A nanobody against the cellobiose-specific IIA component of a Selenomonas PTS system

The surface this nanobody covered was a helical patch on the cellobiose-specific IIA component of a Selenomonas phosphotransferase system (PTS), mixing hydrophobic side chains with charged ones. Every structure here was computed, and every change in binding reflected a model's assessment of the interface rather than a measurement.

The target sequence, possibly one domain of the protein, was: MRMEASRELLLQKMLKAANDARLSYLKAIHAARNRDFDKAKNLLETGDGHADIGHEIHTSLMQEILSLSGKELLLLIHAEDQLTGAEGNKALAVESIHIYQAMQYAQSNVGSHAV

The starting nanobody was: QVQLQESGGGLVQAGGSLRLSCAASGGAVSDFTMAWFRQAPGKAREFAAGILKIDGSTDYEDSVKGRFTISRDNAKNTMYLQMNSLKPEDTAVYYCAATILNLRKGRFPEELFVYWGKGTQVTVSS

In silico complex, binder last:
């Protein structure tokens, strides 16, 4: 059994999960800009699913932290950093969506008034 | 290098049975949580059945419960999927997969699986 190869594959999946979460959160902002708030909500949930995968790998590897090589530990820290970045992107996406919702509400009130 | 090889797929009439095998090399099946995933034409790959490394307990997707049985034979280093009462909806490419992670019943996301077989076709005719 080559445990080091399996750990490296899981670390790569952790990095991918963080990137996929960030991408989904960015797409959620874009959907809200286009006033598709149902799609924006679904994309936030998709991003959360990706982030959950990343955190699950992180938690499992932390249980073995004393067994990690220096290289594996450096990769784990890097991947953890990317997951933290994705959490920041989520917070920004949620606030951006609120801004777009407020802008649509104001535009709808103006349009209703003008009709 | 861990390698997984599926076998046992084929054409079978509805109501029939097949047994899929997943032979492992480069690692012991007892060291992995293992699962069968399936991908029907034009659909996403989905979990079908899993067996946990920690206690050997099994879990199944709702549509196959009672019809499919996952098992493993540590001496032969092989995982099996016994498929009974097959339906046309079971037509798919079946993949075996493995991970070193301890997973839990009800949660077998394919993203956590790092070793995959090439897949074996199962076709169920009506």
């Amino acid at each position: 059994m080559r445990m080091e190869a399996s750990r490296e594959l899981l670390l790569q999946k952790m990095l991918k999960a963080a990137n996929d979460a960030r991408l989904s959160y960015l797409k959620a902002i874009h959907a809200a800009r286009n006033r598709d708030f149902d799609k924006a909500k679904n994309l936030l949930e998709t991003g959360d699913g990706h982030a959950d995968i990343g955190h699950e790998i992180h938690t499992s590897l932390m249980q073995e932290i004393l067994s990690l090589s220096g290289k594996e530990l450096l990769l784990l820290i890097h991947a953890e950093d990317q997951l933290t970045g994705a959490e920041g992107n989520k917070a920004l996406a949620v606030e951006s969506i609120h801004i777009y919702q407020a802008m649509q509400y104001a535009q709808s009130n103006v349009g209703s008034h003008a009709v | 290098q861990v390698q997984l090889q599926e076998s046992g797929g084929g054409l079978v009439q509805a109501g029939g049975s097949l047994r899929l095998s997943c032979a492992a090399s480069g690692g012991a099946v007892s060291d992995f949580t293992m699962a069968w995933f399936r991908q029907a034409p034009g659909k996403a790959r989905e979990f079908a059945a899993g067996i946990l490394k920690i206690d050997g307990s099994t879990d199944y997707e709702d549509s196959v419960k009672g019809r499919f049985t996952i098992s493993r034979d540590n001496a032969k280093n092989t995982m099996y999927l016994q498929m009974n009462s097959l339906k046309p909806e079971d037509t798919a490419v079946y993949y075996c997969a493995a991970t070193i992670l301890n997973l839990r019943k009800g949660r077998f996301p394919e993203e956590l699986f790092v070793y995959w077989g090439k897949g074996t076709q199962v076709t169920v005719s009506s």

Numbering ran sequentially along each chain, not by an antibody scheme. The nanobody's CDR3 loop lay across target M3, S6, L9, L10 and K13 on one side and I53, E56 and I57 on the other. Mutations were always in the nanobody, and each mutant was built on and compared with the baseline, the best design so far.

1. G26T/T99I changed a CDR1 glycine with no steady target contact and a CDR3 threonine that grazed target L10. This binder was predicted to stick far worse than the baseline. The model could not place it reliably, leaving no contacts to explain why.

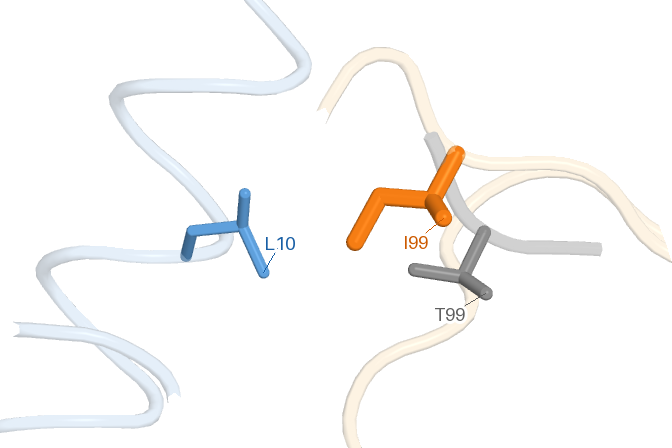
T99I beside target L10, with the old side chain gray, the new one orange and target residues blue. These views use one predicted model apiece and draw its polar contacts as dashes; some don't hold up in repeat predictions, and the text doesn't count them.

2. R107M/P109K replaced a CDR3 arginine that formed a salt bridge with target E56 and a proline resting on target I53. The model expected binding to rise, and this became the baseline. M107 packed against target D52 and E56, while K109 still met I53. Nanobody L101 and N102 also gained contacts at target S60, and N102 hydrogen-bonded to Q63. The loop may have settled more fully, though neither mutation could be credited alone.

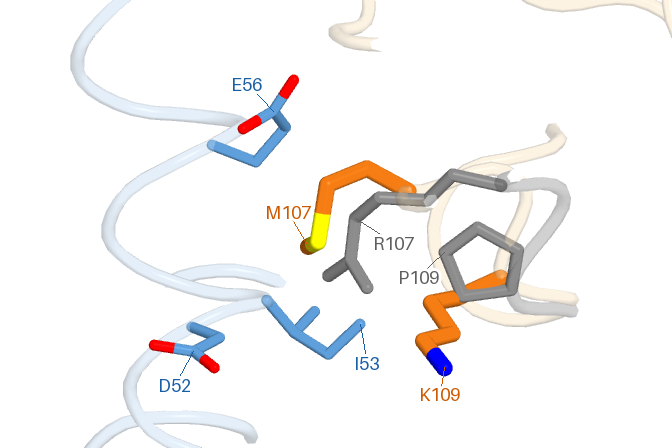
R107M/P109K with target D52, I53 and E56.

3. T99I/K109Y altered the threonine at the edge of target L10 and the lysine on target I53. Predicted binding trailed the baseline badly, and no dependable pose emerged. Its recurrence made T99I a suspect, but it was never tried alone.

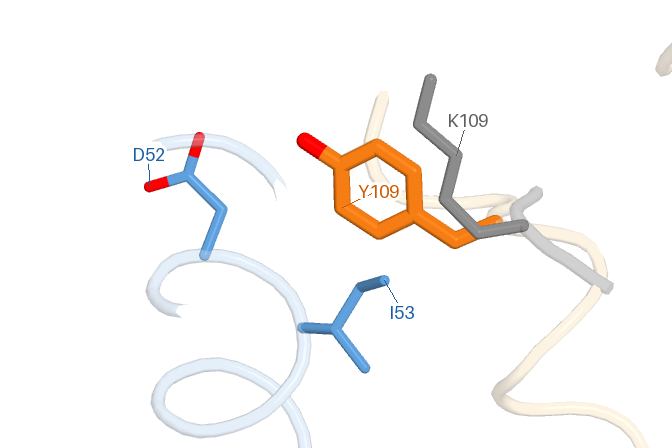
K109Y near target D52 and I53.

4. L112Y/Y115D changed a CDR3 leucine lying against target I53, E56 and I57, and a tyrosine that packed on target S6 and hydrogen-bonded to R2's backbone. This binder was expected to stick much less well. Y112 kept the leucine's partners and D115 hydrogen-bonded to S6. Despite gains near the target's N-terminus, nanobody L103, R104 and M107 lost contacts at target E56 and D52, suggesting a displaced loop.

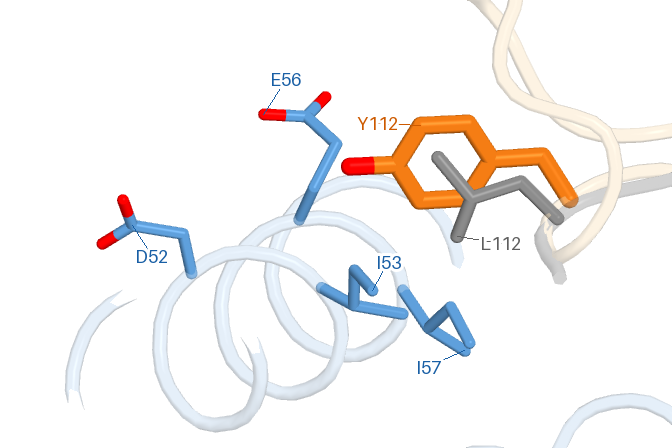
L112Y among target D52, I53, E56 and I57.

5. V29F/K109N paired a CDR1 valine lacking steady contact with the lysine on target I53. The model expected binding to fall. F29 found no partner and N109 still touched I53, but nanobody R104 lost its backbone hydrogen bond to target E56, and M107 left target D52. Either mutation might have unsettled the loop.

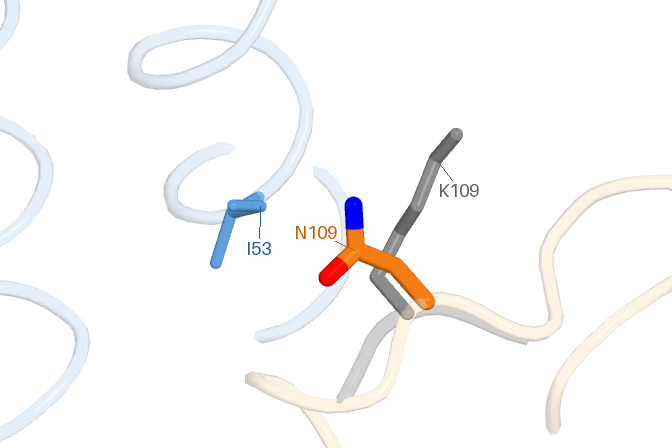
K109N beside target I53.

6. R104K/Y115K replaced a CDR3 arginine that held target E56 by packing, a salt bridge and a backbone hydrogen bond, along with the tyrosine at target R2 and S6. Computed binding fell far short of the baseline. K104 only brushed E56, and K115 had no lasting contact. Keeping the positive charge at 104 did not keep the salt bridge, perhaps because lysine lacks arginine's broad hydrogen-bonding tip.

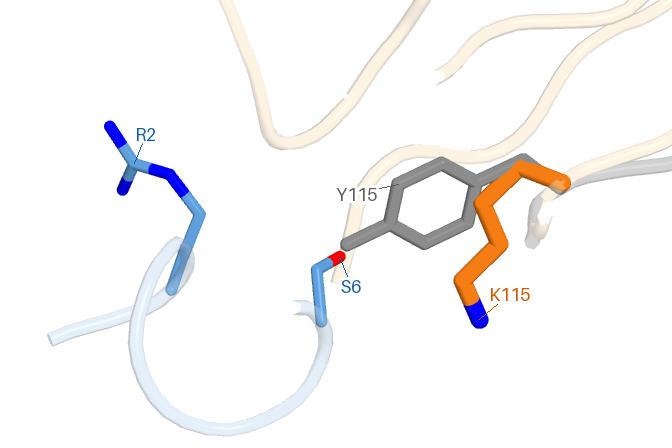
Y115K near target R2 and S6.

7. L101P changed a CDR3 leucine nestled among target L10, I57, S60 and L61. The proline binder was predicted to stick far worse, and had no reliable placement. The leucine probably served as a hydrophobic anchor, which proline, short and restrictive to the backbone, could not replace.

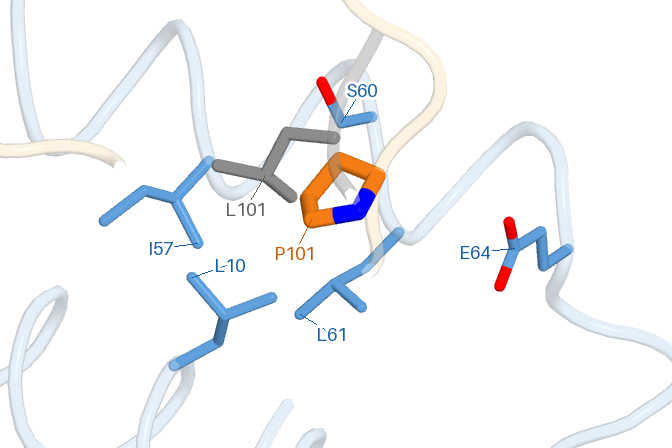
L101P with target L10, I57, S60, L61 and E64.

8. I54N/K105R changed residues in CDR2 and CDR3, neither in steady contact with the target. The model expected binding to rise, and the pair joined the baseline. Neither new side chain engaged the target, but nanobody Y115 now packed on target M1 and hydrogen-bonded to its backbone. Any benefit was presumably indirect.

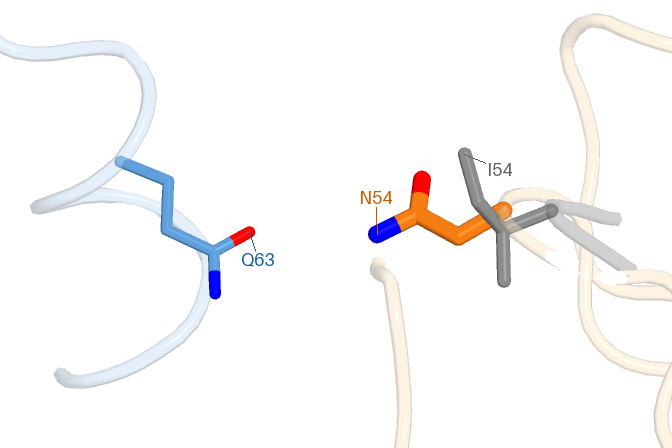
I54N, with target Q63.

9. K109R exchanged the lysine on target I53 for another long, positive residue. Predicted binding resembled that of the baseline, which kept its lysine. R109 also packed on I53, although nanobody Y115 lost its hydrogen bond to target M1. Either long side chain seemed able to serve here.

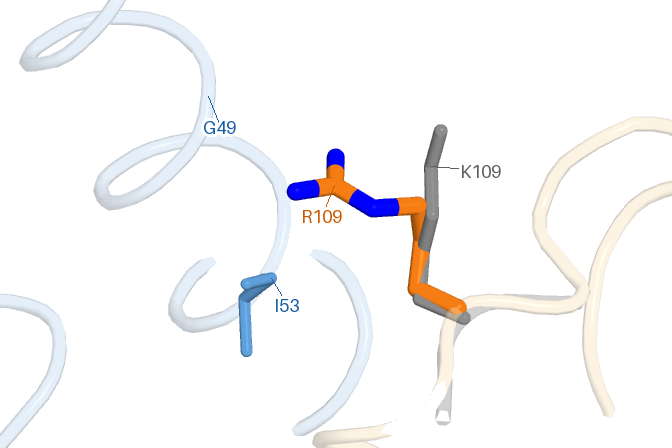
K109R near target G49 and I53.

10. M107H/Y115L replaced the methionine against target D52 and E56 and the tyrosine at target M1 and S6. This binder was modelled as sticking far worse. H107 hydrogen-bonded to E56 but no longer met D52, L115 had no steady partner, and nanobody R104 lost its backbone bond to E56. The new polar contact apparently could not offset those losses.

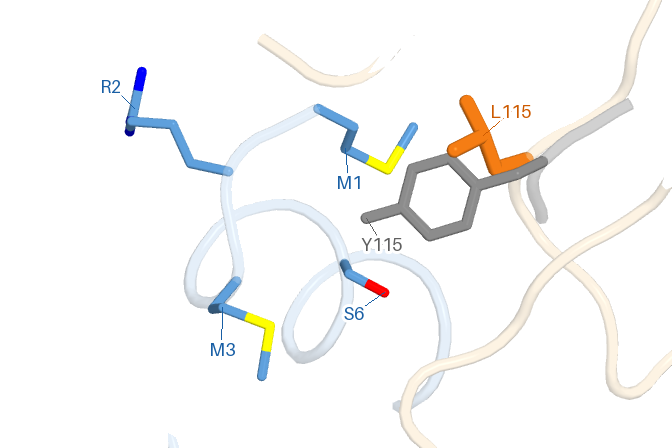
Y115L with target M1, R2, M3 and S6.

11. L101T put a small polar residue in place of the leucine among target L10, I57, S60 and L61. The model expected binding to drop sharply, and settled on no convincing pose. Since threonine fared as poorly as proline, lost hydrophobic bulk was the likelier common cause.

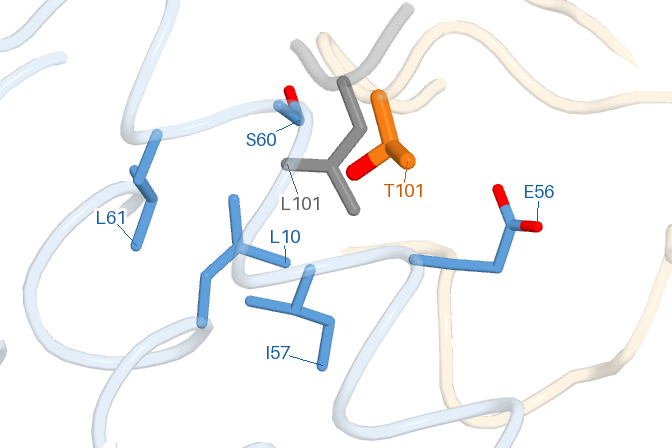
L101T with target L10, E56, I57, S60 and L61.

12. E111V changed a CDR3 glutamate that packed on target I53 and hydrogen-bonded through its backbone to target K13. Predicted binding surpassed the baseline, and the valine was carried forward. Those interactions persisted, as a backbone bond needs no particular side chain. The contacts did not explain the gain, though valine may have suited the nonpolar I53 better than a charged group did.

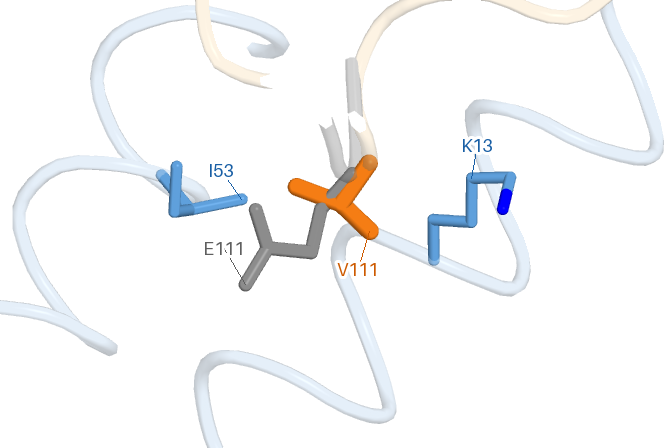
E111V with target K13 and I53.

13. I100L/R104S altered the CDR3 isoleucine on target S6, R7 and L10 and the arginine holding target E56. This binder was expected to stick far worse. L100 touched target M3 and S6 instead, while S104 hydrogen-bonded to E56 without a salt bridge. Nanobody N102 also lost its bond to target Q63. Either mutation could have been responsible.

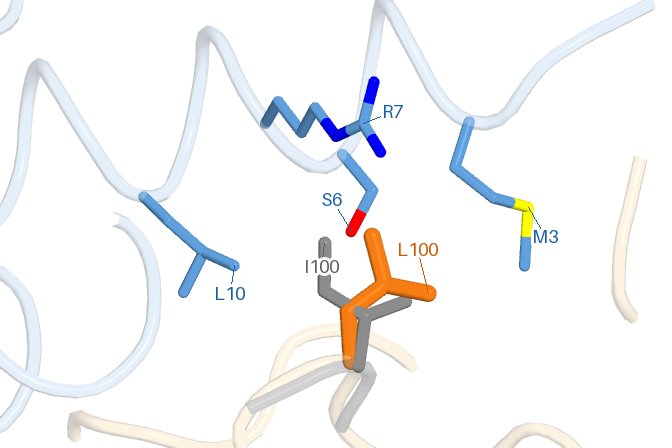
I100L with target M3, S6, R7 and L10.

14. M107S/V114A shortened the methionine on target D52 and E56 and a CDR3 valine on target L9 and L10. The model expected binding to fall steeply and could not dock the mutant with confidence. Removing packing from both sides of the patch was a plausible cause.

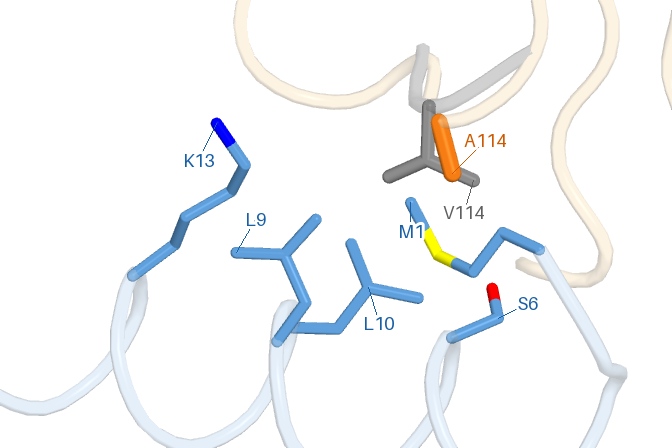
V114A laid onto the earlier design's pose, with target M1, S6, L9, L10 and K13.

15. L103Y enlarged a CDR3 leucine resting on target E56. Computed binding lagged far behind the baseline, with no trustworthy pose. The ring may have been too bulky for this part of the loop.

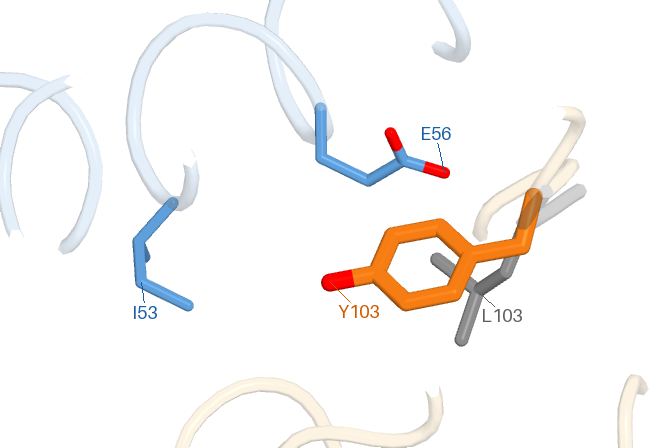
L103Y laid onto the earlier design's pose, with target I53 and E56.

16. Y115S replaced the tyrosine that packed on target M1 and S6 and hydrogen-bonded to the backbone of M1 and R2. The serine binder was predicted to stick worse. S115 made no steady contact, nanobody F32 left target M3, and N102 lost target Q63. Serine kept a hydroxyl but probably lacked the ring's reach and packing surface.

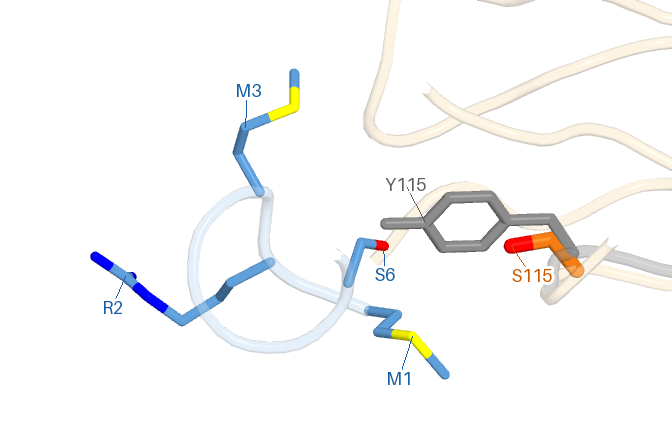
Y115S with target M1, R2, M3 and S6.

17. I100L, this time alone, swapped the isoleucine on target S6, R7 and L10 for its isomer. The model expected binding to fall a long way, so this mutation sufficed without R104S. L100 again traded R7 and L10 for target M3, and nanobody F32 and N102 lost target M3 and Q63, respectively. Isoleucine's branch close to the backbone seemed to matter to the fit.

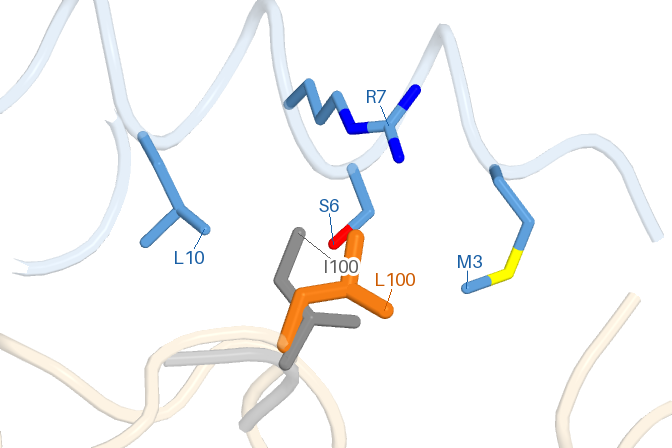
I100L alone, with target M3, S6, R7 and L10.

18. M107K placed a positive charge where methionine packed against the acidic target residues D52 and E56. Predicted binding trailed the baseline by a wide margin. K107 touched only E56, nanobody R104 lost its packing and backbone bond there, and K109 left target I53. Like the original arginine, lysine may have competed with R104 for E56.

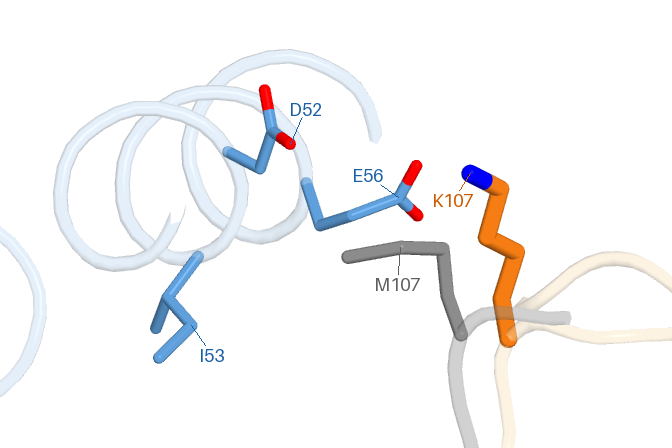
M107K with target D52, I53 and E56.

The best design overall was mutant 12, carrying I54N/K105R/R107M/P109K/E111V. It had a confidently modelled interface and was predicted to bind far better than the starting nanobody.

Its sequence was: QVQLQESGGGLVQAGGSLRLSCAASGGAVSDFTMAWFRQAPGKAREFAAGILKNDGSTDYEDSVKGRFTISRDNAKNTMYLQMNSLKPEDTAVYYCAATILNLRRGMFKEVLFVYWGKGTQVTVSS

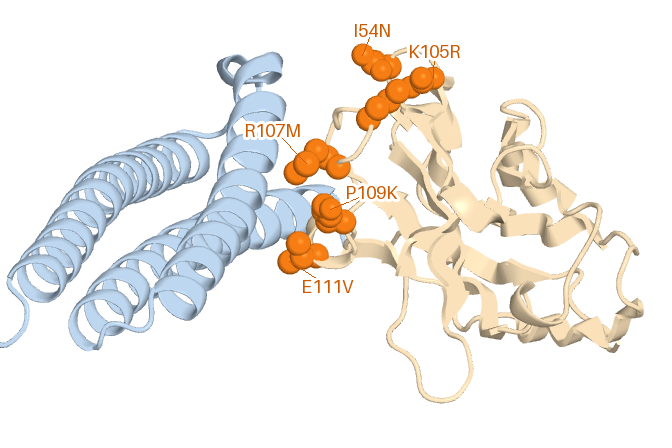
The final complex, with the target pale blue, the nanobody pale orange and side chains differing from the start as orange spheres.

What the predictions favored was a closely fitted, largely hydrophobic CDR3. On the nanobody, that meant isoleucine at 100 against target S6, R7 and L10, leucine at 101 among target L10, I57, S60 and L61, and tyrosine at 115 reaching the target's N-terminus. Nanobody L112 and V114 added packing, though neither was changed alone, and N102 supplied hydrogen bonds to target S60 and Q63.

Around target D52 and E56, the favored nanobody had R104 providing the salt bridge, flanked by L103 and uncharged M107. Against target I53, it had valine at 111 and lysine or arginine at 109. The predictions argued against shrinking nanobody L101 or Y115, rebranching I100, enlarging L103, or putting lysine at 107 merely because the target there was acidic.